Nanobody swaps against a bacterial Ig-like domain

The surface this nanobody covered was a stretch of beta strands and neighbouring loops on a bacterial Ig-like domain-containing protein from Bacilli. It mixed aromatic and aliphatic side chains with many acidic ones.

Target sequence: MTVKESSISTTGLTVIFENNSDEQGVYSEDFLLEEEVEGNWYEVPTIVDEYGFAEPGYELPPSKTEEFTVDWESLYGNLDSGNYRIIKSMANVREPGDYDDYYLAAQFTIE

Starting nanobody: EVQLVESGGGLVQAGGSLRLSCVASGISARLGFHAWYRQPPGNERDWVATIGSGFIFYADSVKGRFTVSRDNAKNTLYLQMNSLEPEDTATYYCWDNYRQIWGQGTLVTVSS

In silico complex, binder last:
Amino acid sequence: MTVKESSISTTGLTVIFENNSDEQGVYSEDFLLEEEVEGNWYEVPTIVDEYGFAEPGYELPPSKTEEFTVDWESLYGNLDSGNYRIIKSMANVREPGDYDDYYLAAQFTIE
Amino acid sequence: EVQLVESGGGLVQAGGSLRLSCVASGISARLGFHAWYRQPPGNERDWVATIGSGFIFYADSVKGRFTVSRDNAKNTLYLQMNSLEPEDTATYYCWDNYRQIWGQGTLVTVSS
């Protein structure tokens, strides 16, 4: 997963998923932002007490590239200057009960 | 600090139902995969169900009887347990996969 550099703003960005495997990927709307502070990663605080992601299963077929646009303003507001990463969860699903779960990260900077 | 707190455990007769809740605190946002595990007395923790990223999976022993769900706005994971059997007696734990943390557990006792 990479960040589309031209898309970076204080309220959102677009990520690019590339499935170079022969397995079906599945992802959803959920994401997390972390900020690097003194060499460590910390979750960015939310500006609201309650926020829900929709949970559709988006497909990422083998050999496909997909874009996913994130707007975090309602959840995190406008980011301050700093070094960040966006985290997405991904699953490779072969059959019910036969899956691998993992996390994808991409770093970006807010000037 | 992120913490998971289970509730809703108790004593129930065979054939009965319980709904467990797992509330997460100290979480900035909701990410990825959450699971229920259970530990029968004197045994190891067994996987029960997983929810996340548009899928839900169950252990064979609970399929058709248990339903996992979550309310991401409230950082709450649920386990609806129906048609309970004495073999379902265990301490039930929730698990946050990204953060690699366990809850404290809630005891479920199913009497015959």
């Amino acid at each position: 997963m990479t960040v589309k550099e031209s898309s970076i703003s204080t309220t959102g960005l677009t990520v690019i998923f590339e499935n170079n495997s022969d397995e079906q990927g599945v992802y959803s709307e959920d994401f997390l932002l972390e900020e690097e502070v003194e060499g460590n990663w910390y979750e960015v605080p939310t500006i609201v007490d309650e926020y829900g992601f929709a949970e559709p299963g988006y497909e990422l077929p083998p050999s496909k590239t997909e874009e996913f646009t994130v707007d975090w303003e309602s959840l995190y507001g406008n980011l301050d200057s700093g070094n960040y990463r966006i985290i997405k969860s991904m699953a490779n699903v072969r059959e019910p009960g036969d899956y691998d779960d993992y996390y994808l990260a991409a770093q970006f900077t807010i000037e | 600090e992120v913490q998971l707190v289970e509730s809703g455990g108790g004593l129930v007769q065979a054939g009965g139902s319980l709904r467990l809740s797992c509330v997460a605190s100290g979480i900035s946002a909701r990410l990825g995969f959450h699971a229920w595990y259970r530990q029968p007395p004197g045994n190891e923790r067994d996987w029960v169900a997983t929810i996340g990223s548009g899928f839900i999976f169950y252990a064979d022993s609970v399929k058709g009887r248990f339903t996992v769900s979550r309310d991401n706005a409230k950082n709450t994971l649920y386990l609806q347990m129906n048609s309970l059997e004495p073999e379902d007696t265990a301490t039930y734990y929730c698990w946050d996969n990204y953060r690699q943390i366990w809850g404290q557990g809630t005891l479920v006792t199913v009497s015959s």

Nothing was measured in a lab: structures and outcomes alike were computed. Numbering runs sequentially along each chain, with no antibody scheme. Every swap was in the binder, and each mutant was built on and compared with the best design so far, called the template.

At the start, the binder's CDR1 and CDR3 met the target around Leu32, Ile87 and Tyr103, while CDR2 lay near target Tyr99. Framework Arg70 and Asn72 reached target Glu55.

1. Ile27 to His with Ser53 to Ala was predicted to stabilize the complex. In CDR1, Ile27 had only grazed target Glu43, whereas His27 hydrogen bonded to target Asp49 and the backbone of Thr46. In CDR2, position 53 traded a hydrogen bond to target Ser89 for contact with Tyr27. Histidine plausibly suited that polar loop, though either swap could have supplied the gain. This mutant became the template.

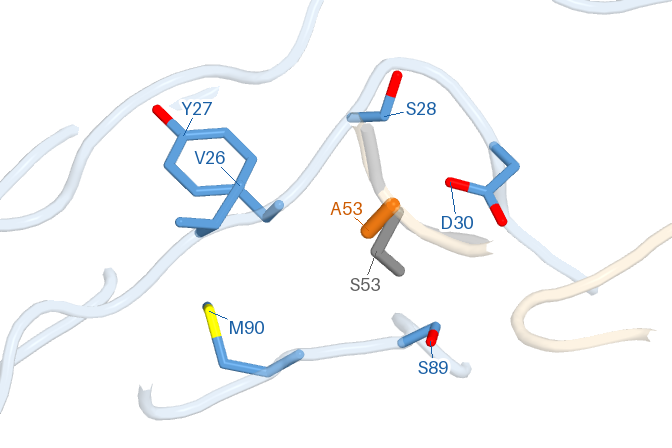
Ser53 to Ala near target Tyr27 and Ser89, with the old side chain gray, the new one orange and target residues blue. Dashes in these pictures mark polar contacts in a single prediction; only those that persist from model to model count as bonds in the text.

2. Arg30 to Glu with Tyr98 to His made predicted binding much weaker. No reliable binding position emerged, so only the old contacts offered clues. Tyr98 in CDR3 had rested against target Leu32, Ile87 and Tyr103 and hydrogen bonded to Glu34, a span histidine may be too short to cover. Glu30 also risked repelling target Asp30. The template stayed.

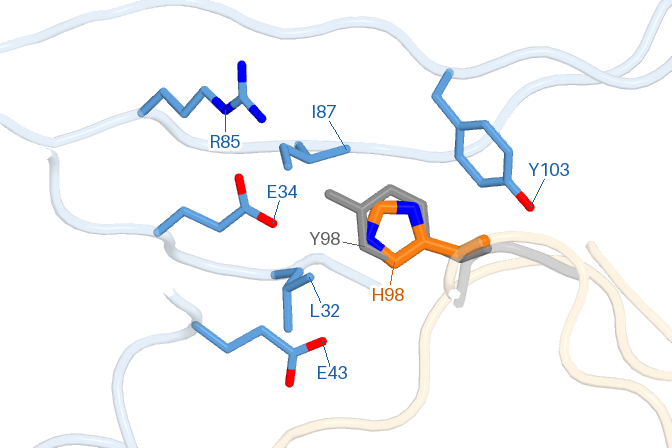
Tyr98 to His among target Leu32, Glu34, Ile87 and Tyr103.

3. With Phe33 to Pro, Phe55 to Leu, Asn97 to Thr and Tyr98 to Phe, computed binding came out far weaker than the template's. The mutant could not be placed with confidence and was dropped. It removed the binder rings lying against target Ala91, Asp101 and Tyr99, the amide that bonded to Asp101 and Tyr103, and the hydroxyl facing Glu34. Any of these losses could have mattered.

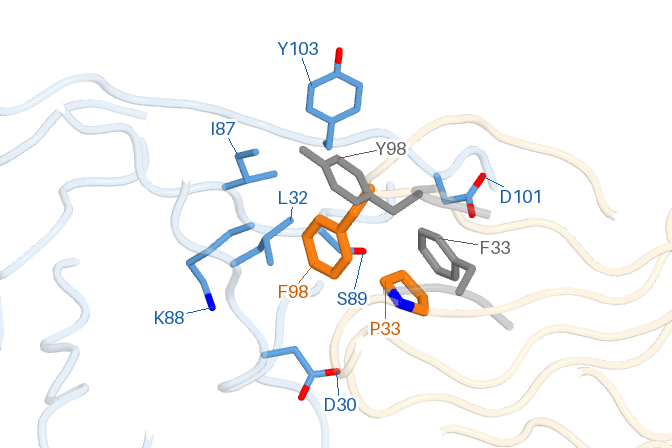
Tyr98 to Phe and Phe33 to Pro, with target Leu32, Ile87, Asp101 and Tyr103.

4. Given Arg30 to Lys and Phe55 to His, the binder was expected to bind about equally well. Lys30 kept the positive charge and, like arginine, only brushed the target. Position 55 left target Ala91 and Tyr99 for Val26, so one contact may have offset another. Neither swap was carried forward.

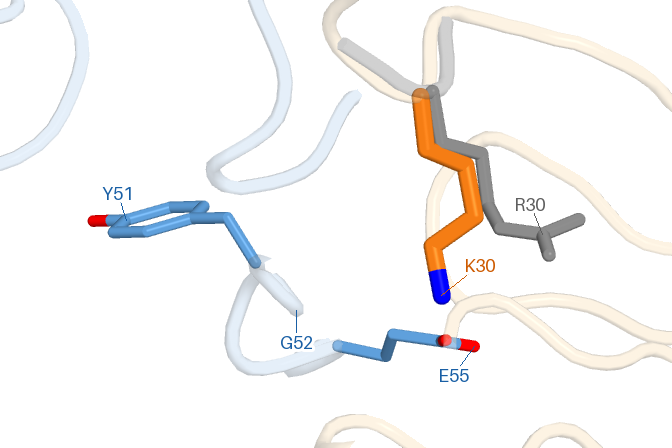
Arg30 to Lys near target Tyr51, Gly52 and Glu55.

5. Against the template, Ser28 to Pro, Ala29 to Gly, Gly54 to Asn and Asn97 to Thr sharply lowered predicted affinity. The modelled complex was unreliable, and the set was discarded. The first three positions had made only glancing contact, so altered loop shape was one possible cause. Another was losing Asn97's hydrogen bonds to target Asp101 and Tyr103.

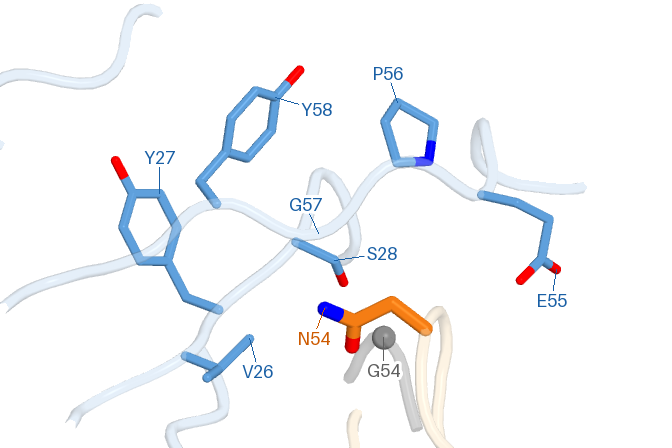
Gly54 to Asn beside target Val26, Glu55 and Gly57.

6. The combination of His27 to Ala, Phe33 to Trp, Phe57 to Leu and Arg99 to Gly severely compromised computed affinity. It gave no trustworthy arrangement and was rejected. It removed the histidine that bonded to target Asp49, the ring against Pro96, Gly97 and Tyr99, and the salt bridge to Glu43. Tryptophan might also have crowded the target's Ala91 and Asp101.

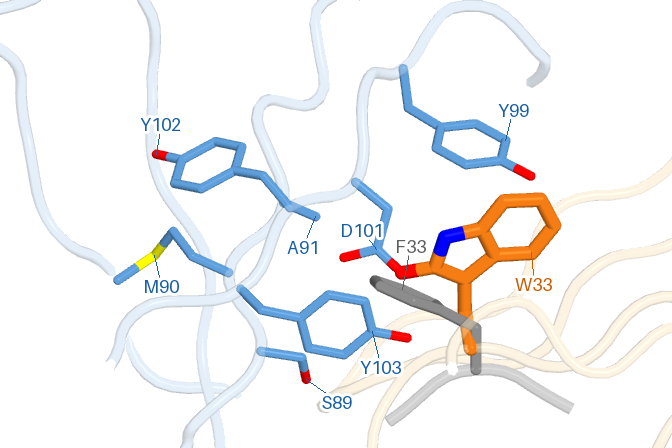
Phe33 to Trp facing target Ser89, Ala91, Asp101 and Tyr103.

7. His27 to Ile with Tyr98 to Leu greatly destabilized the predicted complex. The docking became uncertain, and the template stood. The starting design had docked with Ile27, so suspicion fell mainly on Leu98, which offered neither a ring for target Leu32 and Ile87 nor a hydroxyl for Glu34.

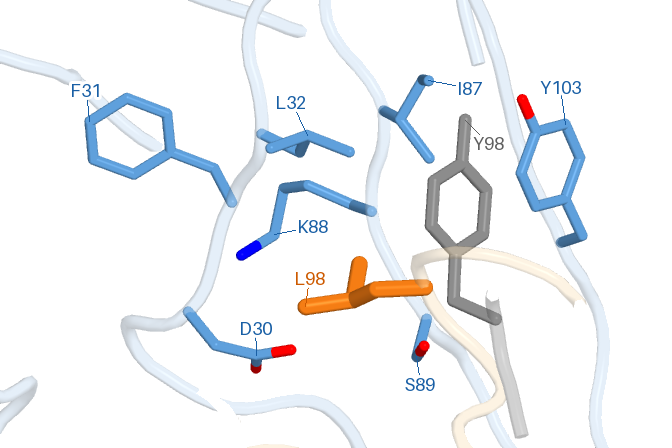
Tyr98 to Leu near target Leu32, Ile87 and Tyr103.

8. Ala53 to Pro with Gly54 to Glu made predicted binding essentially no different. Position 53 shifted from target Tyr27 to Ser28. Glu54 leaned on target Val26 and hydrogen bonded to the backbone of Gly57, which glycine had merely skimmed. This CDR2 turn seemed tolerant, but the added contacts brought no net gain and the pair was not kept.

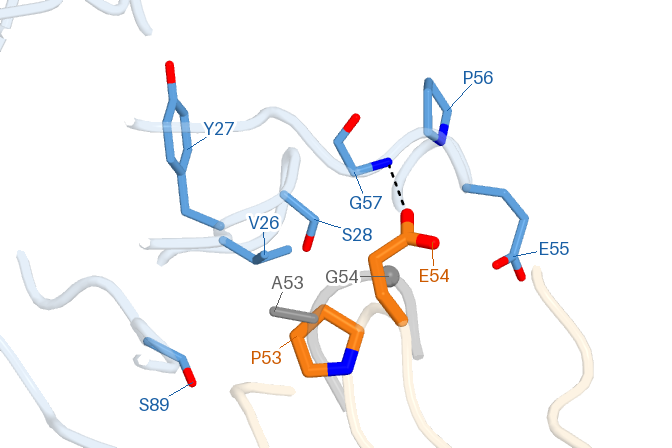
Ala53 to Pro and Gly54 to Glu beside target Val26, Ser28 and Gly57.

9. With Arg30 to Gly, Leu31 to Phe, Phe33 to Gln and Tyr98 to Arg, modelled binding came out much weaker. The mutant had no convincing placement and was set aside. Leu31 and Tyr98 had shared the target's Leu32, Ile87 and Tyr103. A bulkier ring and a charge may both have fitted that greasy patch poorly, while Phe33's ring was lost too.

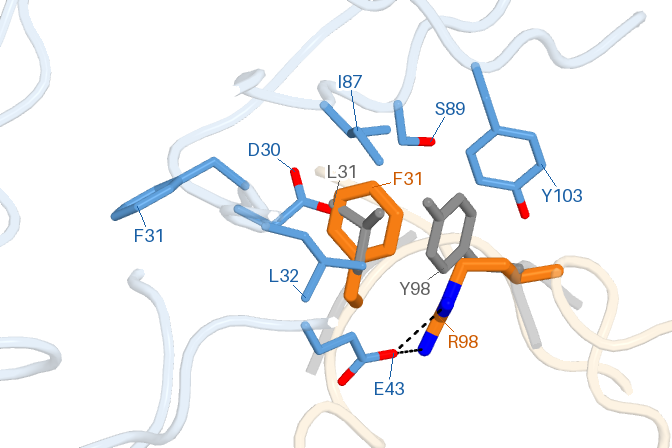
Leu31 to Phe and Tyr98 to Arg around target Phe31, Leu32, Ile87 and Tyr103.

10. After Gly54 to Phe, Phe55 to Met, Tyr98 to Leu and Arg99 to Thr, the binder was predicted to bind far worse. Its position was unresolved, and the template remained. Positions 54 and 55 had each tolerated a change before, which pointed tentatively to CDR3 and the side chains that had engaged target Glu34 and Glu43.

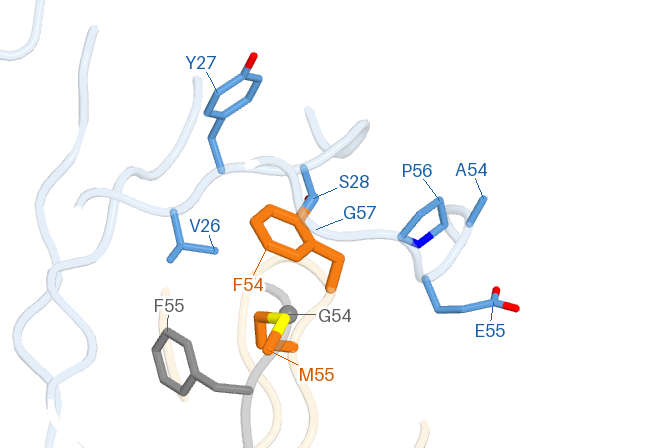
Gly54 to Phe and Phe55 to Met near target Val26, Glu55 and Gly57.

11. Relative to the template, His27 to Ile, Ala29 to Ser, His34 to Ala and Tyr98 to Phe lowered computed affinity drastically. No dependable complex was obtained, and nothing was kept. Phe98 retained the ring but could not hydrogen bond to target Glu34, and Ile27 could not bond to Asp49. Binder His34 had no consistent target contact, so any effect there was probably indirect.

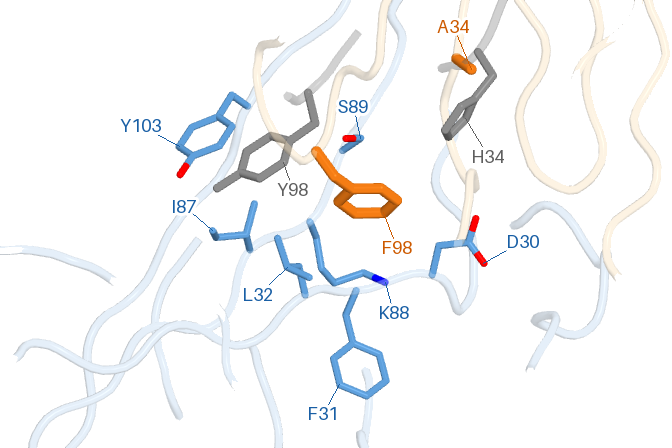
Tyr98 to Phe and His34 to Ala, with target Leu32, Ile87 and Tyr103.

12. The Leu31 to Gln and Asn97 to Ile pair badly compromised predicted affinity. It lacked a credible docking and was dropped. A polar amide replaced the leucine against target Phe31, Leu32 and Ile87, while a hydrocarbon replaced the amide bonding to Asp101 and Tyr103. Either mismatch could have explained the loss.

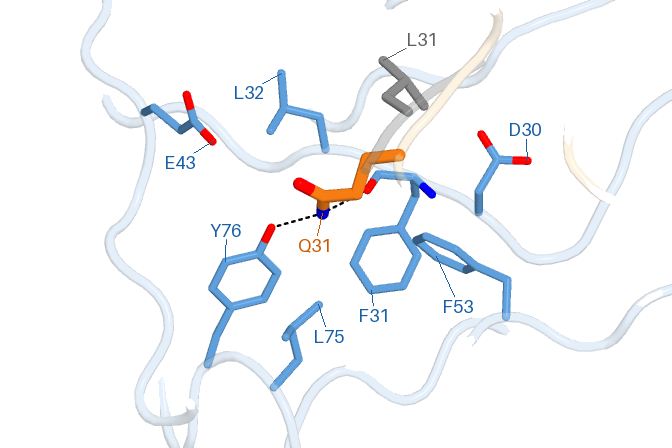
Leu31 to Gln near target Asp30, Phe31 and Leu32.

13. Leu31 to Val with Phe57 to Asp stabilized the modelled complex. Val31 still touched target Asp30, Phe31 and Leu32 but no longer reached Ile87, Lys88, Ser89 or Tyr103. Asp57 kept contact with target Tyr99 and gave up Pro96 and Gly97. Both footprints shrank, so the contacts did not explain the gain. This became the template.

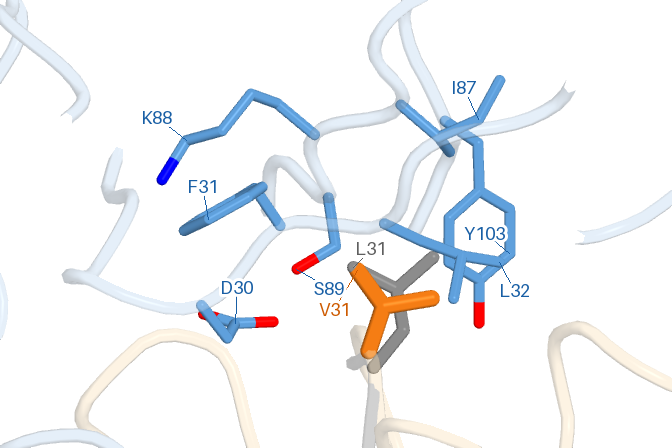
Leu31 to Val against target Asp30, Phe31 and Leu32.

14. Gly54 to Ser with Phe55 to Tyr left predicted binding about the same. Ser54 stayed peripheral. Tyr55 remained against target Tyr99 and added a hydrogen bond to Asp101, but binder Phe33 lost target Ala91 and binder Asp57 lost Tyr99. Those changes may have cancelled out, and the template was retained.

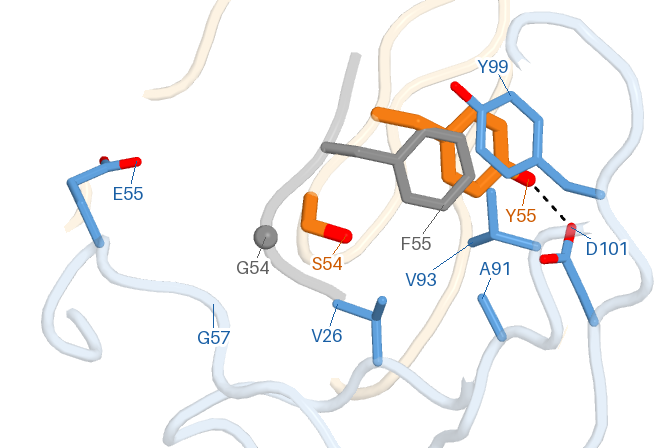
Phe55 to Tyr and Gly54 to Ser, with target Val26, Gly57, Tyr99 and Asp101.

15. With Tyr98 to Gly and Arg99 to Lys, computed binding came out far below the template's. The mutant's placement was doubtful, and it was discarded. Lysine could in principle still pair with target Glu43, so the likelier cause was stripping away the side chain that had covered Leu32 and Ile87 and bonded to Glu34.

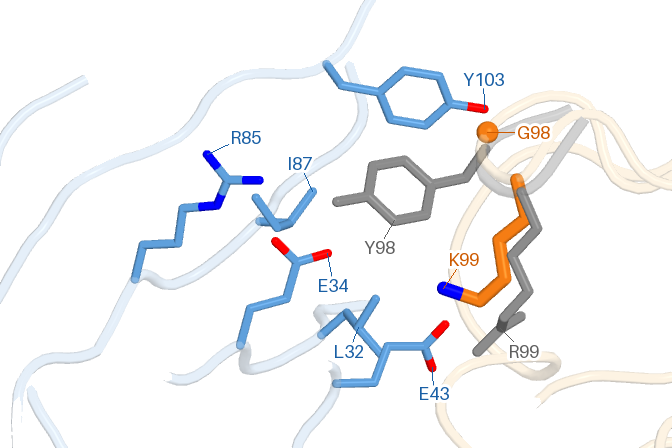
Tyr98 to Gly and Arg99 to Lys, laid onto the earlier design's pose, near target Leu32, Glu34, Glu43 and Ile87.

16. Carrying Ser28 to Leu, Val31 to His, Tyr98 to Leu and Arg99 to Tyr, the binder was expected to bind much worse. Leu98 held on to target Tyr103 but lost Leu32, Ile87 and Glu34, and the salt bridge to Glu43 disappeared. Leu28 made no lasting contact. His31 found hydrogen bonds to target Tyr51 and the Phe31 backbone, but binder His27 lost its bond to Asp49. The new bonds apparently could not compensate, and the template stayed.

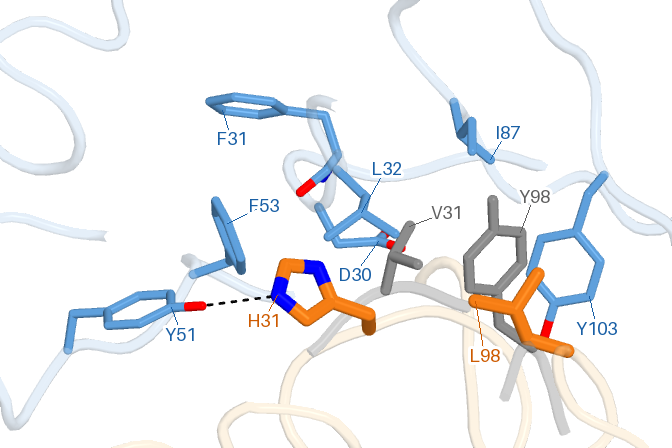
Val31 to His and Tyr98 to Leu among target Phe31, Leu32, Tyr51 and Tyr103.

17. With the template as baseline, Ala29 to Gly, Gly32 to Leu, Phe55 to His and Asn97 to Asp raised predicted affinity. Gly32 had offered just a backbone hydrogen bond to target Asp30, whereas Leu32 nestled against the target's Asp30, Phe31, Leu32, Ser89 and Tyr103, partly where the earlier Leu31 had sat. His55 stayed on target Tyr99 and bonded to Asp101, while Asp97 kept only the bond to Tyr103. Gly29 drew away from the target. The added hydrophobic contact was an appealing explanation, though no swap was isolated. All four entered the template.

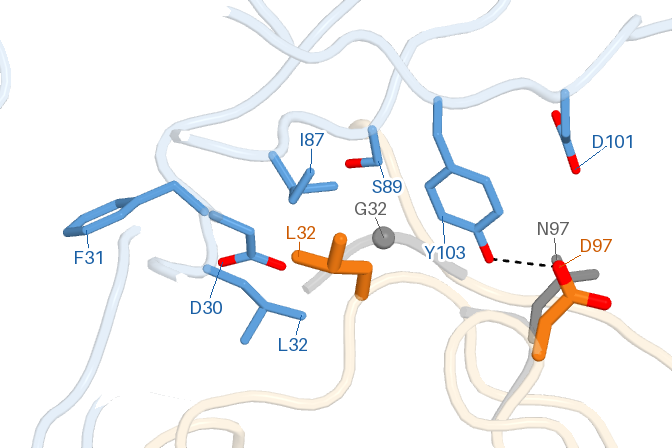
Gly32 to Leu and Asn97 to Asp, with target Phe31, Leu32, Ser89 and Tyr103.

18. The Ala53 to Ser and His55 to Phe pair compromised computed affinity. Ala53 had sat against target Ser89 and Met90, while serine hydrogen bonded to Ser89 and lost Met90. Phe55 added contact with target Ala91 and Val93 but gave up the bond to Asp101. Position 55 had tolerated different rings in other mutants, hinting that alanine at 53 mattered, though this stayed unproven. The template was kept.

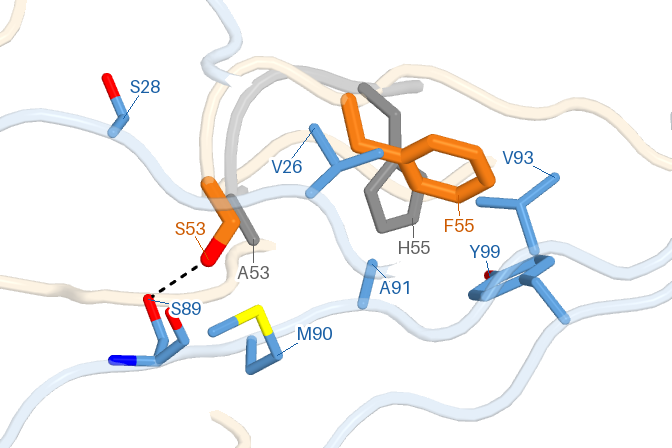
Ala53 to Ser and His55 to Phe near target Ser89, Met90, Ala91 and Tyr99.

The best design was mutant 17, with a confidently modelled interface and far stronger predicted binding than the start. It carried His27, Gly29, Val31, Leu32, Ala53, His55, Asp57 and Asp97.

Final nanobody: EVQLVESGGGLVQAGGSLRLSCVASGHSGRVLFHAWYRQPPGNERDWVATIGAGHIDYADSVKGRFTVSRDNAKNTLYLQMNSLEPEDTATYYCWDDYRQIWGQGTLVTVSS

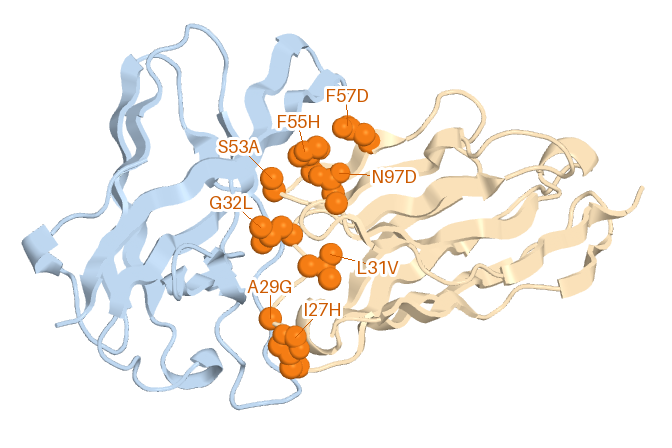
The final complex, with the target pale blue, the binder pale orange and side chains that differ from the start as orange spheres.

The predictions favored nonpolar cover for the target's Phe31, Leu32, Ile87 and Tyr103, with polar partners for the acids nearby. Binder Tyr98 did both jobs, and every mutant replacing it fared far worse, although always alongside other swaps. Aliphatic residues at binder 31 and 32 and Phe33 sat beside it, with Asn or Asp at 97 bonding to target Tyr103. Arg99 paired with target Glu43, and framework Arg70 with Asp30 and Glu55.

Toward the edges, the predictions favored His27 by target Thr46, a small nonpolar residue at 53, and a ring at 55 against target Tyr99. Position 54 accepted Glu or Ser without net benefit, and 57 needed no ring. The changes to avoid were replacing Tyr98 and, more tentatively, putting polar or bulky residues at 31, replacing Phe33 or Arg99, or placing Thr or Ile at 97. Extra hydrogen bonds alone were no assurance of better predicted binding.